The target is phosphopantetheine adenylyltransferase from Sphingobacteriales.

Target sequence: MKIALFPGSFDPITKAHVDILERSMSLFDKIYIGIGINGNKKPHLEPETRLEMIKAVFGKDPKIEVLTYEGLTIEFCKQLKAKYMIRGIRTVSDFEYEKAISQMNHALEPEIESIFILSKPGYSSISSTIVRDILRHGGKVEKFVPPAAMPFLKVNS

Starting minibinder sequence: RRRVWVSIYRLSPGLIVVRQDVVFPDGREMTILMIFPKTSSLDEILRRTRELLGQDAIVEVIPN

The predicted pose of the binder on its target:
């Protein structure tokens, strides 16, 4: 049984995240979407909101389970018995950072494989950071987030 | 059956980056990167590729 973890902050989930997941769906029997909680940063969306938002995007797919976690992603991956960790790559900077983290994770848990999936062309500029910045300035983000996520992003009035 | 083209890049100071260009039976495509220790054999790389992508995958190694 092939089990994967797709970790991220998902603050918010974007069309780039969805693209990576949709292209991964045929590779695995089970995919966990892991919402990482970072106590060092104030999130745009509370963890519970991110959980419900992602469930709205994927909630009827029997292959997908959405969870929050704290601490090291590699330890959460081990706890879930996931042999694979999915990472999306949009830019050269993404790969160099992810490469370094992957080498550390391999040293801790050699049995867990990081796989890096390139986003399709046209999605390389989509990031949660850019979406948050647009929202902060009152801009519209429908082009960058899945439609089911939009109700969770309209609470700014 | 999935069809996979494997490109192997040996990077200094000591790791291997493997690029897998995948075509699914329905015509979908994806590109996957995996990282291996520099000591990894071709056989190990292909074994891990087939574990991920299917034991019956049609795998071709691209010289570079």
């Amino acid at each position: 049984m092939k089990i994967a973890l797709f970790p991220g902050s998902f603050d918010p989930i974007t069309k780039a995240h969805v693209d990576i997941l949709e292209r991964s769906m045929s590779l695995f029997d089970k995919i966990y979407i892991g919402i990482g909680i970072n106590g060092n940063k104030k999130p745009h969306l509370e963890p519970e909101t991110r959980l419900e938002m992602i469930k709205a995007v994927f909630g009827k797919d029997p292959k997908i389970e959405v969870l929050t976690y704290e601490g090291l992603t590699i330890e959460f991956c081990k706890q879930l018995k996931a042999k694979y960790m999915i990472r999306g790559i949009r830019t050269v900077s993404d790969f160099e950072y992810e490469k370094a983290i992957s080498q550390m994770n391999h040293a801790l848990e050699p049995e867990i494989e990081s796989i890096f999936i390139l986003s399709k062309p046209g999605y390389s500029s989509i990031s949660s950071t850019i979406v948050r910045d647009i929202l902060r300035h009152g801009g519209k983000v429908e082009k960058f987030v899945p439609p089911a996520a939009m109700p969770f992003l309209k609470v700014n009035s | 059956r999935r069809r996979v083209w494997v490109s192997i890049y040996r990077l200094s100071p000591g790791l291997i980056v493997v690029r897998q260009d995948v075509v699914f039976p329905d015509g979908r495509e994806m590109t996957i990167l995996m990282i291996f220790p520099k000591t990894s054999s071709l056989d190990e790389i292909l074994r891990r590729t087939r574990e991920l992508l299917g034991q019956d995958a049609i795998v071709e190694v691209i010289p570079n």

All structures and binding outcomes here are computed predictions, not measurements.

The first variant carries T31Y. In the binder's third strand, T31 makes a backbone hydrogen bond with the target's L118 and rests against that residue. The variant is predicted to underperform the starting design, which remains the incumbent, the best design so far. Y31 still touches L118, but the hydrogen bond is gone. A small, beta-branched threonine probably suits this strand pairing better than a bulky ring.

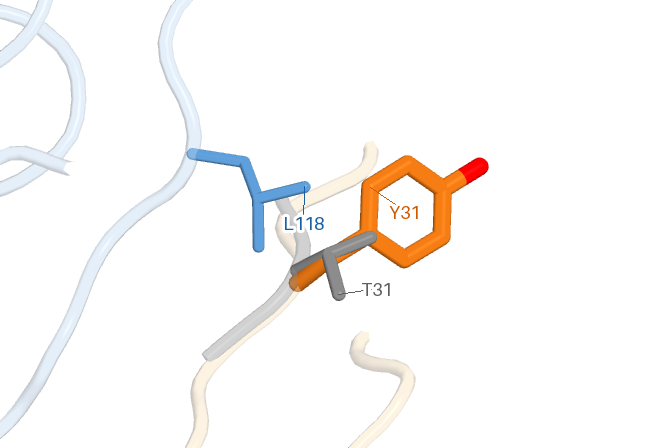
T31Y beside target L118, with the old side chain in gray, the new one in orange and the target in blue. Dashes in these pictures mark polar contacts in a single prediction; only those that persist from model to model count as bonds in the text.

In L33I+L52P, two binder leucines change. L33, in the third strand, contacts target I89, F95, F116 and L118 and pairs with the F116 backbone. L52, in the helix, lies against target F28, Y84 and I115, and its backbone bonds to target K2. The expected effect on affinity is severely detrimental. No reliable bound arrangement emerges. Proline may disrupt the helix, but neither substitution can be blamed separately.

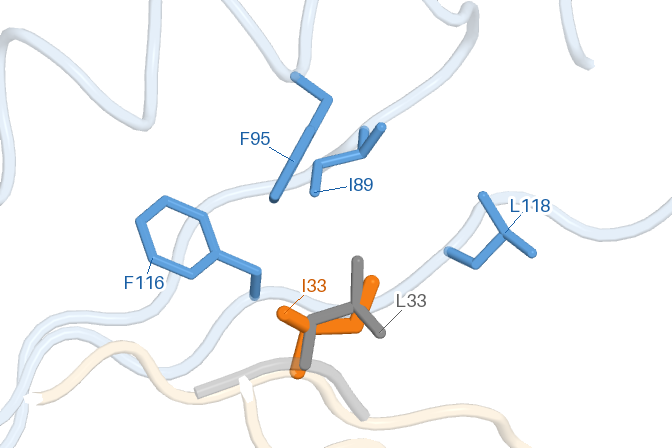
L33I with target I89, F95, F116 and L118.

L33M alone replaces the leucine lying among target I89, F95, F116 and L118. Its computed interface is likely as good as the incumbent's, and leucine stays. M33 loses I89 and L118 but keeps both phenylalanines and the backbone bond, which suggests that a flexible hydrophobic chain covers the essential part of this patch.

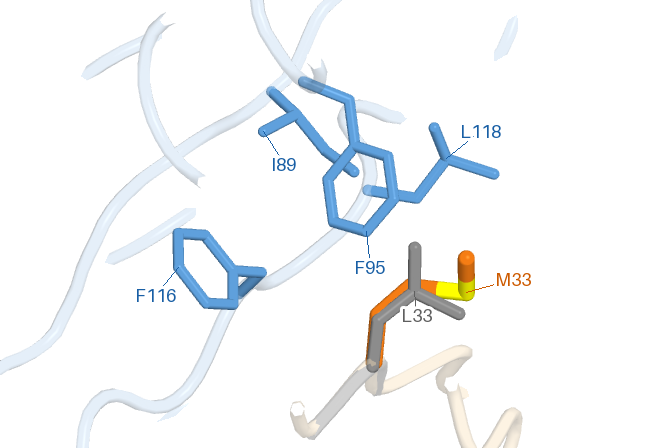
L33M among target I89, F95, F116 and L118.

T31D returns to the threonine paired with target L118. It makes the modelled binder bind far worse, with no dependable placement on the target. Aspartate is a poor strand former and would put a charge beside a leucine, so it plausibly undermines the pairing that threonine supports.

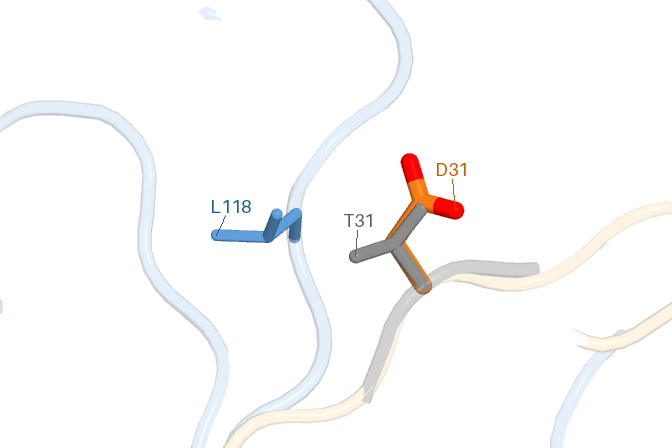
T31D next to target L118.

M34R changes a third-strand methionine that lies against target E113 and I115. Predicted affinity goes up, and this variant becomes the incumbent. R34 forms a salt bridge with E113 and still contacts I115, although binder E51 loses its backbone bond to target K2. Arginine seems to suit this mixed surface, offering a hydrocarbon stem to the isoleucine and a charged tip to the glutamate.

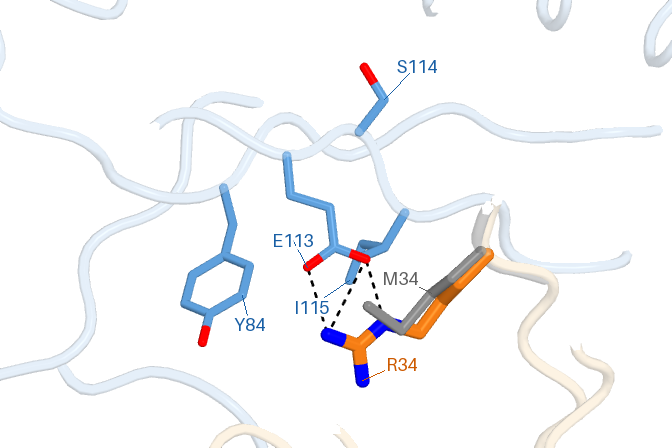
M34R with target Y84, E113, S114 and I115.

R2T replaces a loop arginine that bonds to the backbone of target S26 while sitting near the like charge of target K2. The variant matches the incumbent in predicted binding and is not retained. T2 makes no lasting contact. Binder F24 and I32 pick up target S26 and L27, respectively, while binder L52 leaves target I115. Relief of repulsion may offset the lost bond.

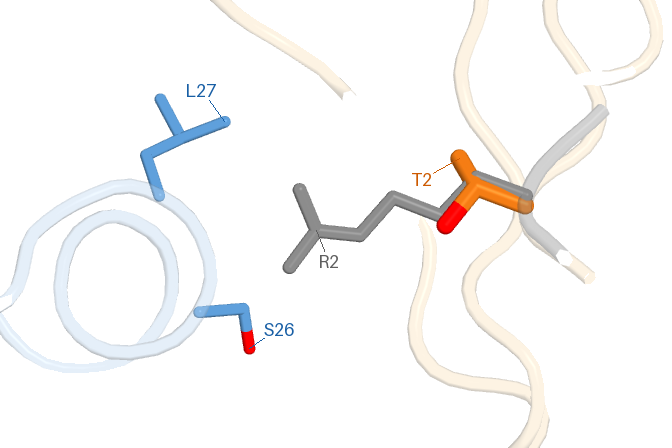
R2T near target S26 and L27.

T31K+I35T alters the threonine paired with target L118 and a third-strand isoleucine nestled against target F95, K99 and F116. The predicted effect on affinity is strongly detrimental. The binder settles in a different position, with K31 paired to the backbone of target E70 and T35 against target L51. Together the substitutions probably weaken the strand's hold on its original hydrophobic site.

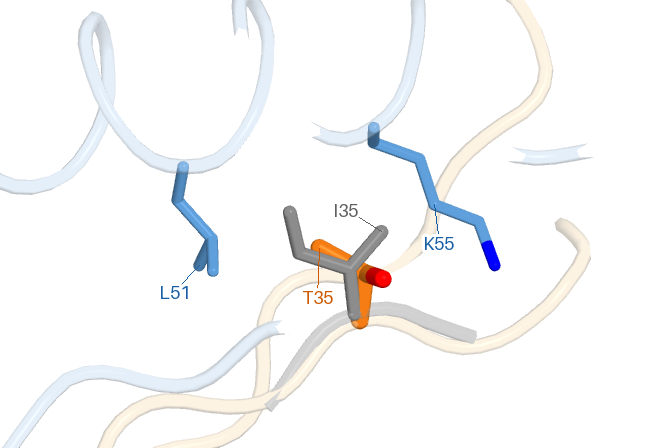
I35T with target L51 and K55, the old binder superimposed on the new pose.

E29L+R48V changes a third-strand glutamate that only grazes target R23 and a helix arginine that forms a salt bridge with target E113. The computed interface is likely worse than the incumbent's. L29 engages R23 no more closely, and V48 has no stable partner, though binder E51 regains its backbone bond to target K2. The lost salt bridge is a plausible cause, but R48V is not tested alone.

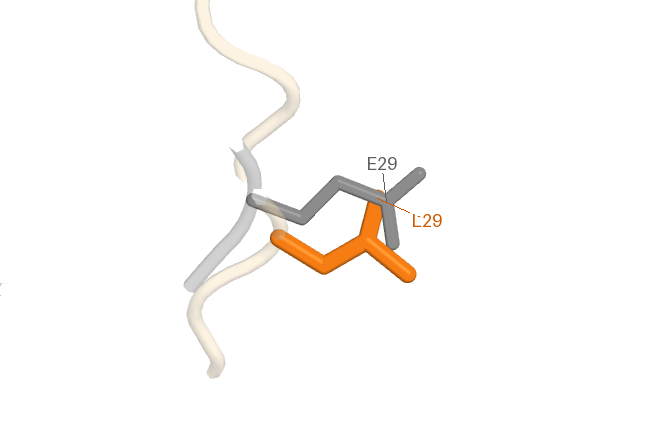
E29L, with no target residue near enough to draw.

R34K exchanges the arginine that meets target E113 and I115 for another positive residue. It makes the binder bind far worse in the prediction. Yet K34 keeps both the salt bridge and the I115 contact, so its own contacts do not explain the drop. Elsewhere, binder P37 meets target H106, binder L52 trades target I115 for L27, and binder R48 approaches the like charge of target K83. Arginine's reach and broad tip may matter beyond its charge.

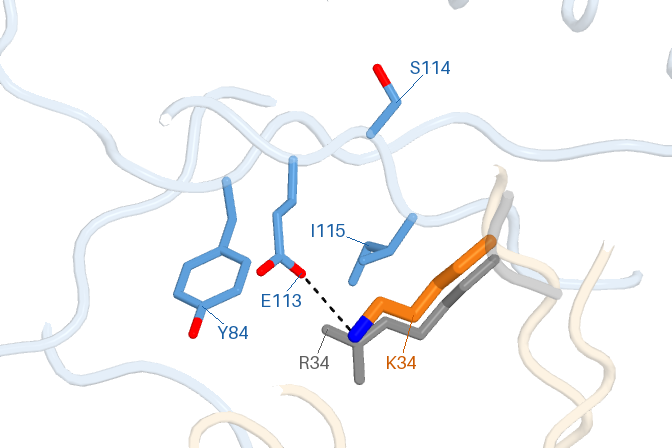
R34K with target Y84, E113, S114 and I115.

R2A trims the loop arginine that bonds to target S26 near target K2. Predicted affinity stays the same, and the incumbent stands. A2 has no persistent contact, and binder F24, I32 and L52 shift their contacts just as with R2T. The two results suggest that this arginine contributes little on balance.

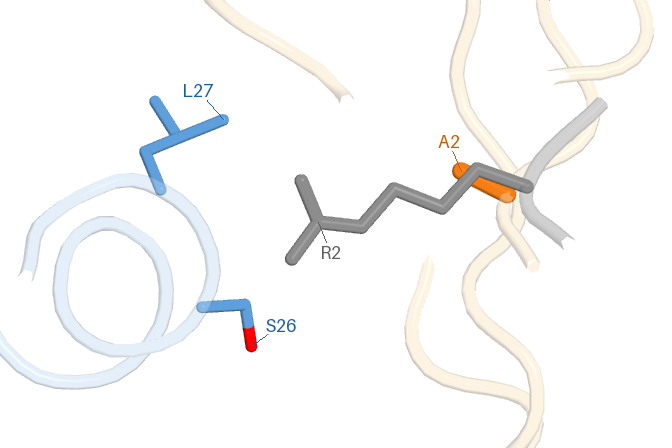
R2A near target S26 and L27.

V17M+L52M changes a second-strand valine touching target F95 and the helix leucine on target F28, Y84 and I115. The variant is predicted to match the incumbent and is set aside. M17 keeps F95, while M52 loses F28 but holds its other contacts. Binder L11 gains target F95, and binder L15 and R34 lose target K99 and I115, respectively. Both sites appear to tolerate methionine, although opposing effects could cancel.

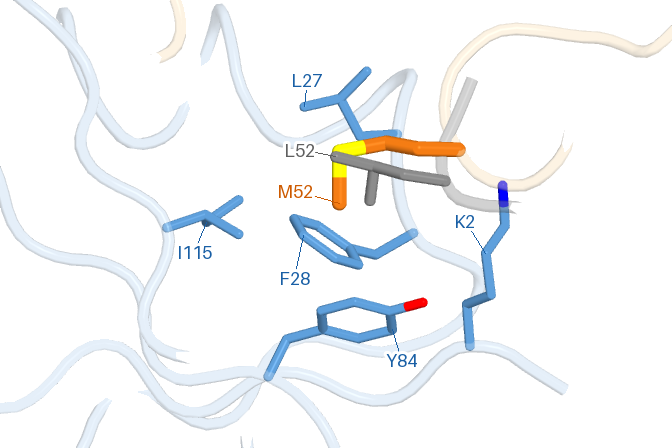
L52M with target K2, L27, F28, Y84 and I115.

R10P replaces a first-strand arginine that has no consistent contact with the target. The expected effect on affinity is beneficial, and the substitution joins M34R in the incumbent. P10 has no regular partner either, but binder L11 takes over target K99 from binder L15, and binder E51 loses its salt bridge to target K83. The benefit is presumably indirect, perhaps from proline restricting the backbone beside L11.

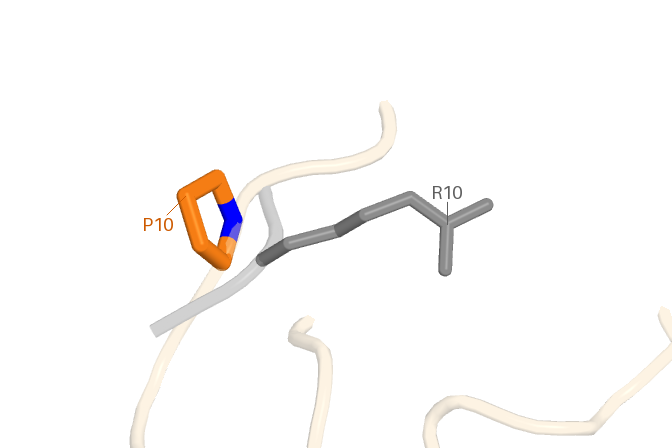
R10P, with no target residue close enough to appear.

V17M+R28E pairs the change at the valine on target F95 with a charge reversal at a third-strand arginine that now only brushes target S26. The computed interface is likely better than the incumbent's, and both substitutions are carried forward. M17 stays on F95, while E28 lies against target R23 and forms a salt bridge with target K120. Binder R2 also no longer sits near target K2. An acid plausibly suits this basic patch, but R28E is not tested alone, so the credit belongs to the pair.

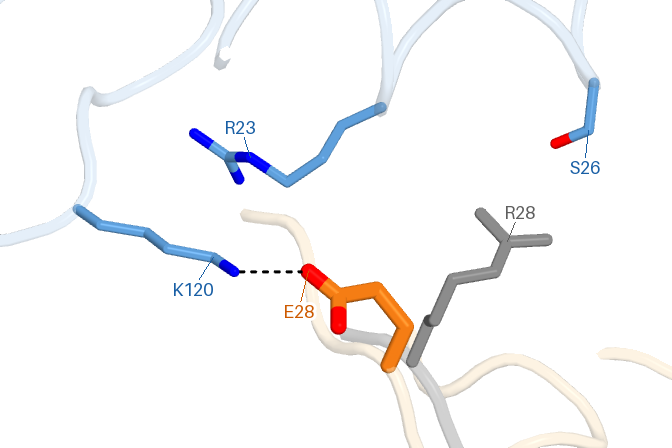
R28E with target R23, S26 and K120.

E51Q neutralizes a helix glutamate that, in this incumbent, again has both a salt bridge to target K83 and a backbone bond to target K2. The modelled binder binds no differently, so E51 remains. Q51 keeps only the backbone bond, implying that this salt bridge adds little.

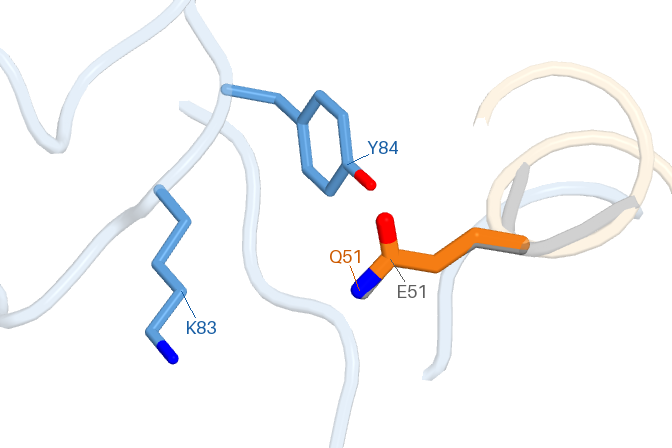
E51Q beside target K83 and Y84.

L15E puts an acid in place of a second-strand leucine touching target Q103. Predicted affinity is essentially unchanged, and leucine is kept. E15 maintains the contact and adds a hydrogen bond to Q103, which may only repay the cost of drawing a charged group away from water.

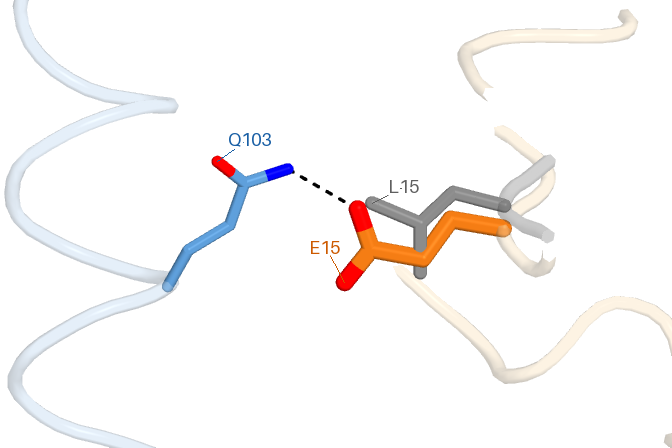
L15E beside target Q103.

R34P replaces the arginine that bridges to target E113 and leans on target I115. The variant is predicted to underperform the incumbent by a wide margin, and no credible complex results. Proline lacks both the charge and a backbone amide hydrogen, so it probably forfeits the salt bridge and distorts the pairing strand.

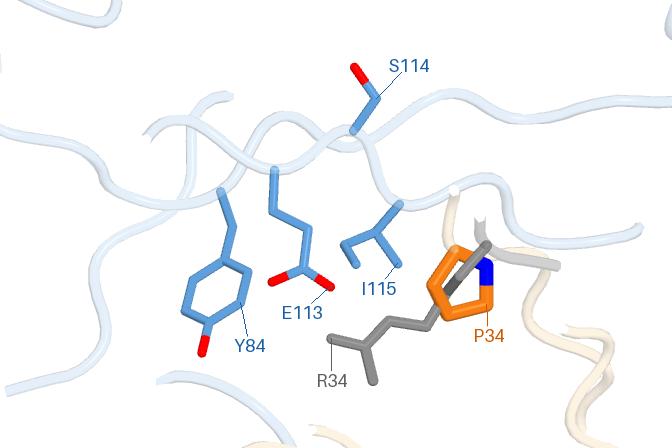
R34P with target Y84, E113, S114 and I115.

The best design overall carries R10P+V17M+R28E+M34R and is predicted to bind far better than the starting design.

Final sequence: RRRVWVSIYPLSPGLIMVRQDVVFPDGEEMTILRIFPKTSSLDEILRRTRELLGQDAIVEVIPN

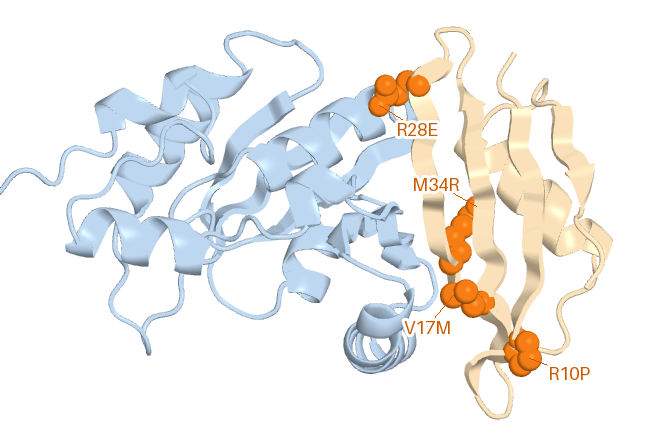
The final complex, with the target in pale blue, the binder in pale orange and the side chains of R10P+V17M+R28E+M34R as orange spheres.

The predictions favor a binder whose third strand pairs with the target's backbone, T31 with target L118 and L33 with target F116. Threonine is the preferred residue among those tried at position 31, and leucine or methionine serves at 33. Hydrophobic side chains at binder positions 17, 33 and 35 cover target F95, while binder M30 and L52 meet the surface that includes target L27, F28, Y84, I115 and I117.

Around this core, the favored designs place arginines at 34 and 48 toward target E113 and glutamate at 28 toward target R23 and K120, with proline at 10, away from direct contact. Binder positions 2, 15 and 51 tolerate the changes tried. The predictions argue against bulk or charge at 31 and against lysine or proline at 34. Less certainly, because these changes come in pairs, they also disfavor proline at 52, a polar residue at 35 and loss of the arginine at 48.